The binder, an antibody Fv, covered a mostly helical surface of a DRBM domain-containing protein from Polyporales: a polar stretch near the N terminus, flanked by a loop and by hydrophobic residues near the C terminus. All structures and binding outcomes here were computed, and none was tested experimentally.

Target: MTRYAVELNNYLQRQGQLHALHWGEEHIGPAGKKEWKVTCNINGEVKGVGISAQKGAAKDLAAKEAMANLGLTIG

Starting design: VH: EVQLVQSGAEVKKPGSSVKVSCKASGGTFKKYSISWVRQAPGQGLEWMGAIMPLIDSINYAQKFQGRVTITADESTSTAYMELSSLRSEDTAVYYCARLEFGEDSYDYWGQGTLVTVSS VL: NFMLTQPHSVSESPGKTVTISCTRSSGSFGDAPVQWYQQRPGSAPTTVIYENNKRASGVPDRFSGSIDSSSNSASLTISGLKTEDEADYYCQSYDISSSQNIFGGGTKLTVL

Here is the predicted structure of the unmutated complex.
């Protein structure tokens, strides 16, 4: 569920840059159909966005997109 | 093939500054942090800080905050570490390192730069 | 801020197994994974274990890492000891509260 979020966290830790990672969380949409929008912010820039009914899934989608935009490969 | 080549050894007086360079060849320079780690004679490893140009981010260890400046020049693929207000306990070998990600993780370390601080 | 405490030295015979401990003084290793580095005399360090138990490329499978949550410690285990394993070994983890990497004091491994 949060595989990519954990891997991004661990990557930035090894790089000594975890302080640059911040998550934005927002519940969006009409009543009865709310979803989570999670943004992955790295040093103040949005690097990934995830939207899902579940916050953890939205976070993992945001992390996956951020990792792709940083050119990181998941092993 | 990634290689990190550091500038040569230096002898400095107390109160002065030293700037050590770390030139990376091969690979994508800005994608990974260049970390700085020092080792005093007969002592352990001590993290000083890191710079990651891809995300325009610099981080310093608390012990060195205010005395250390880490920079990078992407056009020459070179990182720099400058330590000011030198004291005798700053005598150490200074290493730069590039730590990669994934199952093919290879860490690349420079050869080390001996900085000797003496009167 | 936390400290990582390692034994100063350990020794063992070729072919045997040795374990090097790394105890975290506060917080939990669950907060941040542990790396292990090897440093032979006169050389720069190299990574042997990252993210608790993953071997770096080229590291033999006789090197392994583990975490013991009950004692808040990490361990590097080297089986089938060879004389080339004689080196200093450092654990390292990240301190979230101060945003910095922390190294253990190092352990000198002697293979007799």
């Amino acid at each position: 569920m949060t595989r990519y979020a954990v891997e991004l966290n661990n990557y930035l830790q090894r790089q000594g840059q975890l302080h640059a990672l911040h998550w934005g969380e927002e519940h969006i949409g009409p009543a009865g159909k709310k979803e989570w929008k999670v943004t992955c912010n790295i040093n103040g820039e949005v690097k990934g966005v995830g939207i899902s009914a579940q916050k953890g899934a939205a976070k993992d989608l945001a992390a996956k997109e951020a990792m792709a935009n940083l050119g990181l490969t998941i092993g | 093939e990634v290689q990190l080549v550091q500038s040569g050894a230096e002898v400095k007086k107390p109160g002065s500054s030293v700037k050590v360079s770390c030139k990376a060849s091969g690979g994508t320079f800005k994608k990974y942090s260049i970390s700085w780690v020092r080792q005093a004679p007969g002592q352990g490893l001590e993290w000083m800080g890191a710079i990651m140009p891809l995300i325009d981010s610099i981080n310093y260890a608390q012990k060195f905050q205010g005395r250390v400046t880490i920079t990078a020049d992407e056009s020459t693929s070179t990182a720099y570490m400058e330590l000011s207000s030198l004291r005798s306990e700053d005598t150490a070998v200074y290493y730069c390192a590039r730590l990669e990600f994934g199952e093919d993780s290879y860490d690349y370390w420079g050869q080390g730069t001996l900085v000797t601080v003496s009167s | 801020n936390f400290m990582l405490t390692q034994p100063h030295s350990v020794s063992e015979s070729p072919g045997k197994t040795v374990t090097i401990s790394c105890t975290r003084s506060s917080g939990s290793f669950g907060d941040a994974p542990v790396q292990w580095y090897q440093q032979r005399p006169g050389s720069a360090p190299t990574t042997v274990i990252y993210e608790n138990n993953k071997r770096a490329s080229g590291v033999p499978d006789r090197f392994s890492g583990s975490i013991d949550s009950s004692s808040n410690s990490a361990s590097l285990t080297i089986s089938g000891l060879k004389t080339e394993d004689e080196a200093d070994y450092y654990c390292q983890s990240y301190d979230i509260s101060s945003s910095q990497n922390i190294f253990g004091g190092g352990t000198k491994l002697t293979v007799l």

Binder residues are marked HC (heavy chain) or LC (light chain) and numbered sequentially along each chain. Unmarked residues belong to the target.

## Design 1

LC Y50W/E51Q replaced a tyrosine that lay against Arg14 and a glutamate that lay against Asn10. With these substitutions, binding was predicted to be poorer, and the starting sequence remained the working design. Both new side chains only grazed their partners, so looser contact with this helix probably explained the loss.

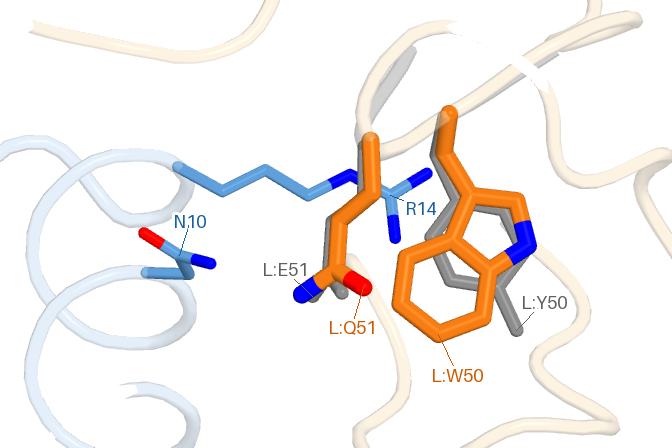
LC Y50W/E51Q beside Asn10 and Arg14, with old side chains gray, new ones orange and target residues blue. The close-ups each come from a single predicted structure, whose polar contacts are dashed; the description keeps to bonds found in a majority of the models.

## Design 2

HC S33Y/D56H/N59M/F101L altered every HC loop. HC Ser33 had hydrogen-bonded to Gln15 and Gln17, the HC Asp56 backbone to Asn43, and HC Asn59 to Gly16, while HC Phe101 touched Tyr11, Met67 and Thr73. Modeling suggested a large loss of affinity, and the set was dropped. No reliable pose emerged, leaving the cause unclear, though tyrosine may have been too bulky beside Gln15.

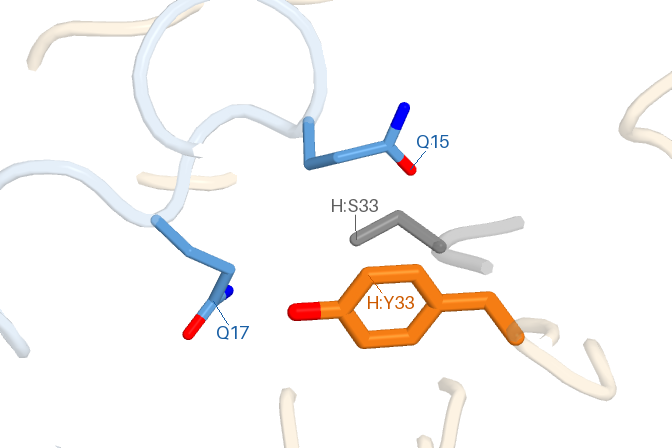
HC S33Y with Gln15 and Gln17.

## Design 3

HC Y32D/I58T came with LC Y94R/I96M. Of the old residues, only LC Tyr94 had made firm contact, with Gln13 and Leu18. The variant was expected to bind less avidly than the working design and was discarded. LC Arg94 and LC Met96 both reached Gln13, but neither held Leu18. HC hydrogen bonds to Gln15, Gly16 and Gln17 also disappeared, probably outweighing new contacts with His19.

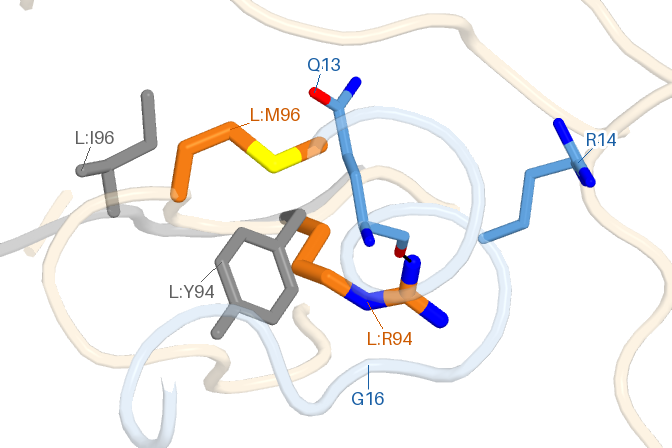
LC Y94R/I96M near Gln13, Arg14 and Gly16, with the old binder overlaid on the new pose.

## Design 4

HC S33G and LC E51A removed a hydroxyl beside Gln15 and Gln17 and a carboxylate beside Asn10. This binder outperformed the working design in the prediction and replaced it. HC Gly33 kept the backbone hydrogen bond to Gln15, LC Ala51 scarcely reached Asn10, and HC Phe101 gained contact with Glu7. Glycine may have given Gln15 more room, but neither substitution was tested alone.

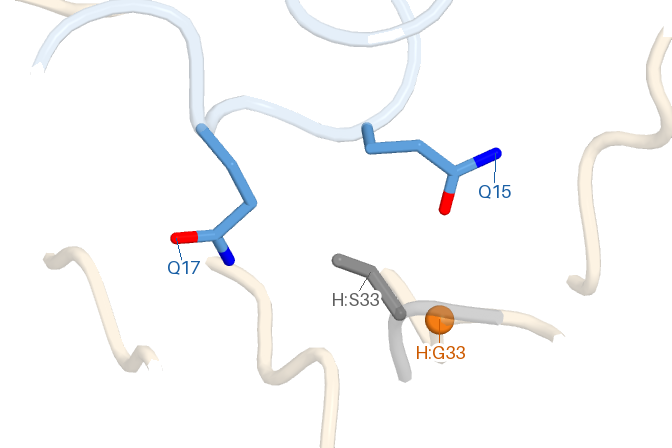
HC S33G with Gln15 and Gln17.

## Design 5

HC M52L changed a methionine resting against Tyr11, Gln15 and Gln17, and LC N101V an asparagine loosely facing Gln13, Arg14 and Gly16. Against the working design, computed binding was judged better, and both were carried forward. HC Leu52 kept the same partners and LC Val101 brushed Gly16, while HC Tyr32 settled against Tyr11 and HC Ser57 against Gln17. The pair may have allowed a snugger fit.

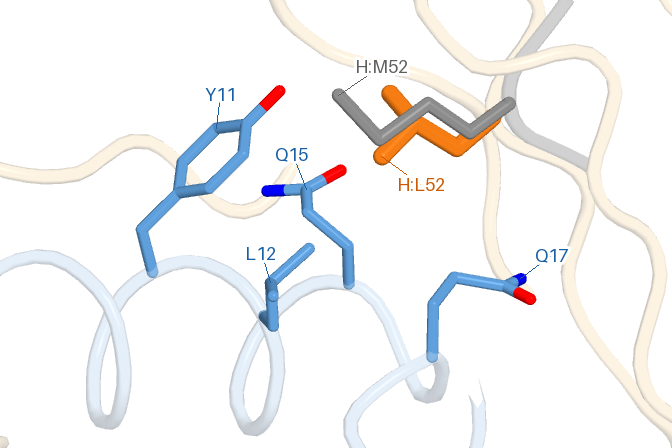
HC M52L among Tyr11, Leu12, Gln15 and Gln17.

## Design 6

HC Y32T/G33T/A50L came with LC S93L. HC Tyr32 had touched Tyr11, the HC Gly33 and HC Ala50 backbones had bonded to Gln15 and Gln17 respectively, and LC Ser93 had no stable partner. Binding was predicted to be far poorer, so none was kept. HC Thr33 added hydrogen bonds to Gln15, but the pose shifted and CDR-H3 lost backbone bonds to Arg14 and Gln15. Extra bulk at small positions plausibly displaced the target.

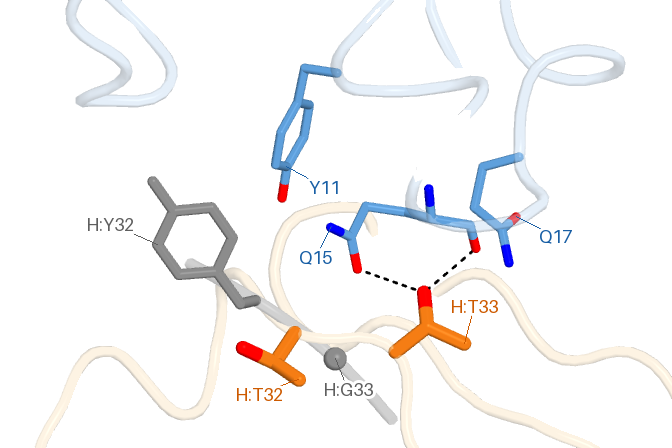
HC Y32T/G33T near Tyr11, Gln15 and Gln17.

## Design 7

HC K31L/F101Y replaced a lysine touching Tyr11 and Leu72 and a phenylalanine touching Glu7, Asn10 and Tyr11. Modeling suggested that affinity stayed about level, and the working design stood. HC Tyr101 hydrogen-bonded to Glu7 and Asn10, while HC Leu31 kept the backbone bond to Tyr11 but lost Leu72. Gains and losses may have cancelled.

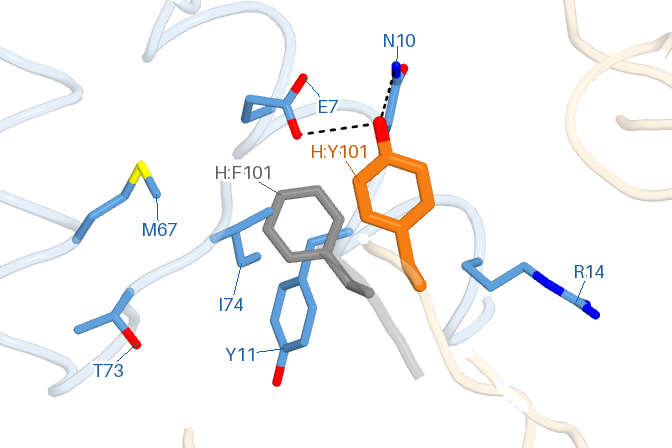
HC F101Y amid target residues including Glu7, Asn10, Tyr11 and Arg14.

## Design 8

LC A51E/S99D changed an alanine without a stable partner and a serine just reaching His19. The variant was expected to bind about as well as the working design and was not adopted. The restored LC Glu51 met Asn10, and LC Asp99 hydrogen-bonded to the His19 backbone. HC Phe101 lost contact with Asn10, perhaps offsetting these additions.

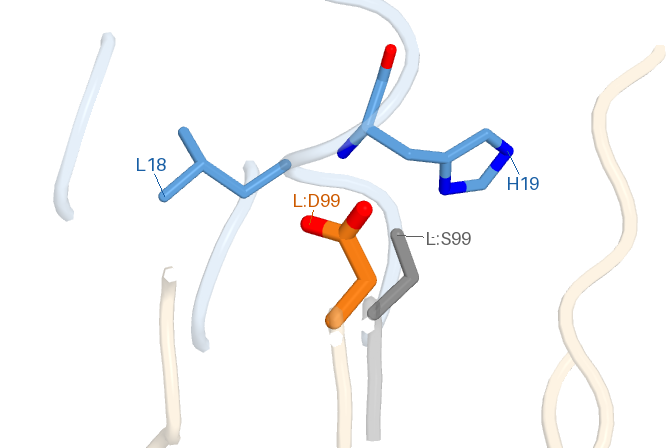
LC S99D beside Leu18 and His19.

## Design 9

HC F101M joined LC D31Y/Q35Y/Y94I. HC Phe101 had covered Glu7, Asn10 and Tyr11, and LC Tyr94 had covered Gln13, Gly16 and Leu18. LC Gln35 had touched Arg14, and LC Asp31 had skimmed Asn9 and Gln13. This binder underperformed the working design in the prediction and was set aside. HC Met101 only grazed Arg14, LC Ile94 held only Gln13, and the new tyrosines added no partners. Losing the broad aromatic faces was a likely cause.

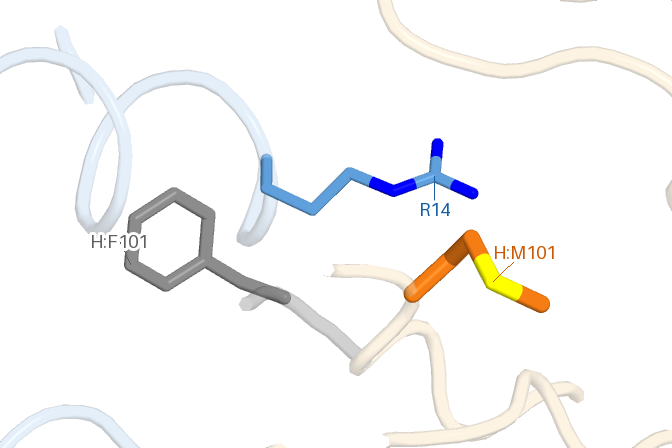
HC F101M near Arg14, with the old binder overlaid on the new pose.

## Design 10

HC I34F/S105M changed residues that had no lasting target contact. Computed binding was judged equivalent to that of the working design, which was retained. HC Met105 reached Arg14, while HC Phe34 still had no partner. Contacts with Leu18 and Leu70 lapsed elsewhere, possibly balancing the gain.

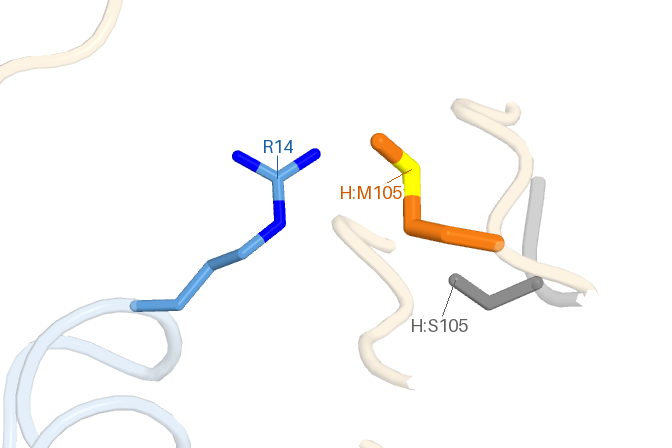
HC S105M beside Arg14.

## Design 11

HC L54V/E103P was combined with LC A51E/S99D. HC Leu54 had rested on Leu70, LC Ser99 had brushed His19, and the others had no stable partner. Binding was predicted to be better, and this became the working design. The LC pair engaged Asn10 and His19 as in design 8, where it had been neutral, so the gain appeared to require at least one HC substitution. The contacts did not explain why: HC Val54 only skimmed Tyr11 and Leu70, and HC Pro103 hardly reached Gly75. Proline may have stiffened CDR-H3.

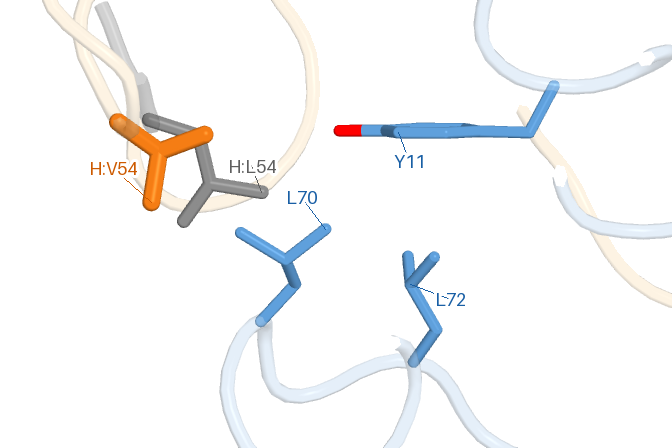
HC L54V near Tyr11, Leu70 and Leu72.

## Design 12

HC K31Y/Y32I/L52M came with LC V101P. All the old HC residues had touched Tyr11, HC Lys31 also holding Gly71 and Leu72, while LC Val101 lay near Gly16. Modeling suggested a large loss of affinity, and the set was rejected. HC Met52 added Leu12 and LC Pro101 met Gly16, but HC Tyr31 kept only Gly71 and HC Ile32 lost contact. HC Gly33 also lost its bond to Gln15, suggesting that CDR-H1 had loosened.

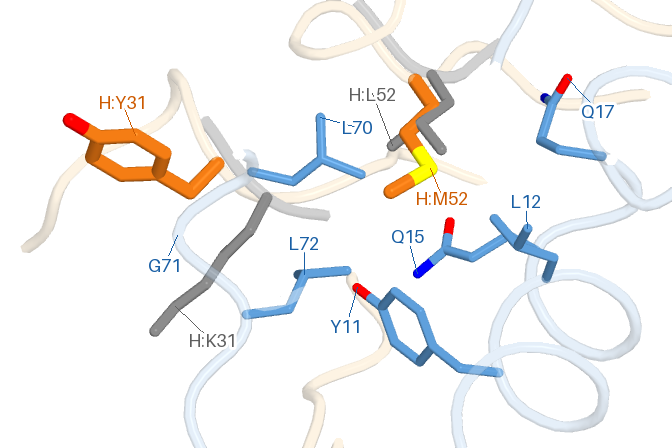
HC K31Y/L52M with target residues including Tyr11, Gln15, Gly71 and Leu72.

## Design 13

HC K31W/Y32L again replaced the lysine bridging Tyr11, Gly71 and Leu72 and the tyrosine against Tyr11. The variant was expected to bind less avidly than the working design and was dropped. HC Trp31 engaged Leu70 and Gly71, but neither new residue held Tyr11. That probably hurt, as did losing the HC Gly33 bond to Gln15 and the HC Asp107 salt bridge to Arg14, although LC Glu51 formed its own bridge to Arg14.

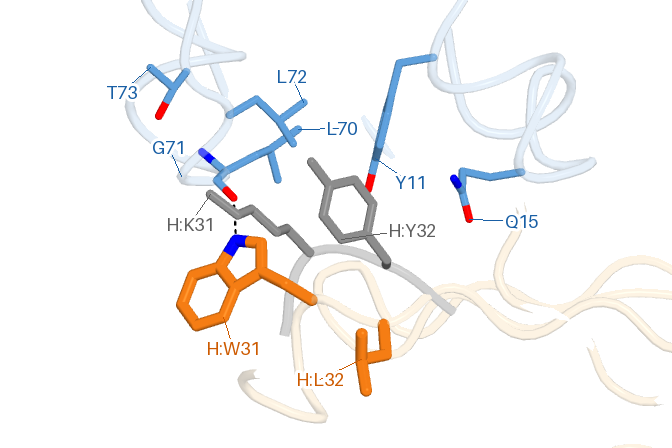
HC K31W/Y32L with target residues including Tyr11, Gln15, Leu70 and Gly71.

## Design 14

HC Y32F/L52F/D56G/D107E changed the tyrosine and leucine against Tyr11, an aspartate whose backbone bonded to Asn43, and another paired with Arg14. This binder fell short of the working design in the prediction and was not kept. HC Glu107 preserved the salt bridge, but HC Phe32 and HC Gly56 made only faint contact. HC Phe52 gained Leu12 and Leu72 while losing Gln15. The backbone bonds of CDR-H1 rearranged, perhaps to accommodate the larger ring.

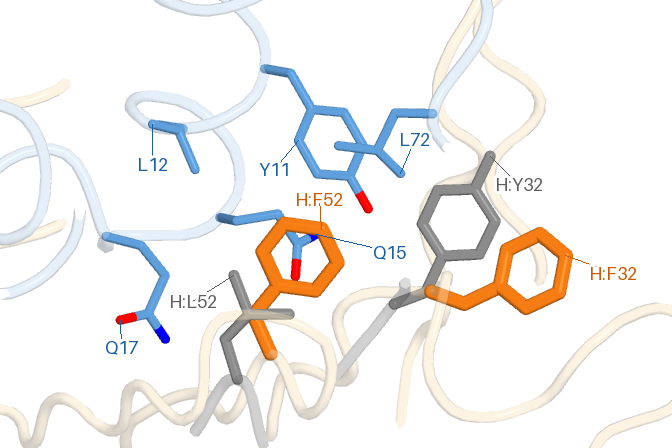
HC Y32F/L52F among Tyr11, Leu12, Gln15, Gln17 and Leu72.

## Design 15

HC D56N/L99V replaced the aspartate at Asn43 and a leucine that lay along Arg14 with its backbone bonded to Gln15. Computed binding was judged far worse, and the working design stood. HC Val99 kept both partners, but HC Asn56 lost the bond to Asn43, and contacts with Tyr11, Gln17 and Leu72 loosened elsewhere. These changes only partly explained so large a loss from conservative substitutions.

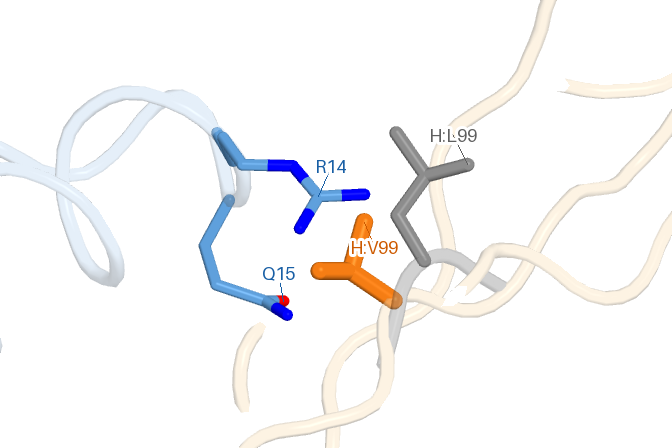
HC L99V beside Arg14 and Gln15.

## The final design

Design 11 was the best overall, with predicted binding far better than at the start. It carried HC S33G/M52L/L54V/E103P and LC S99D/N101V, with the original LC Glu51 restored.

Final design: VH: EVQLVQSGAEVKKPGSSVKVSCKASGGTFKKYGISWVRQAPGQGLEWMGAILPVIDSINYAQKFQGRVTITADESTSTAYMELSSLRSEDTAVYYCARLEFGPDSYDYWGQGTLVTVSS VL: NFMLTQPHSVSESPGKTVTISCTRSSGSFGDAPVQWYQQRPGSAPTTVIYENNKRASGVPDRFSGSIDSSSNSASLTISGLKTEDEADYYCQSYDISSDQVIFGGGTKLTVL

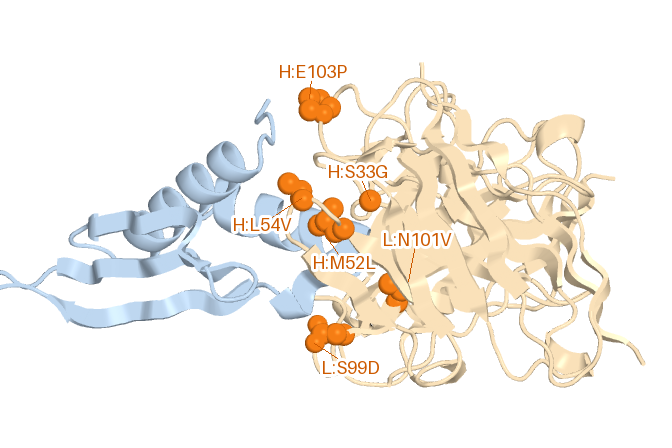
The final complex, with the target pale blue, the binder pale orange and side chains differing from the start as orange spheres.

The predictions favored a close fit around Tyr11, Arg14, Gln15 and Gln17. This meant small residues, HC Gly33 and HC Ala50, where the binder backbone met the glutamines, and a medium-sized aliphatic side chain, HC Leu52, beside them. Tyr11 was best held by HC Lys31, HC Tyr32 and an aromatic ring at HC position 101. Arg14 was matched by the nonpolar HC Leu99 and acidic HC Asp107, Asn43 by the backbone of HC Asp56, and Gln13 and Leu18 by the ring of LC Tyr94.

Because substitutions came in groups, these positional preferences remained inferences. The predictions disfavored designs that added bulk at HC position 33, replaced HC Tyr32 or HC Asp56, or removed the ring from HC Phe101 or LC Tyr94, even when new contacts formed elsewhere.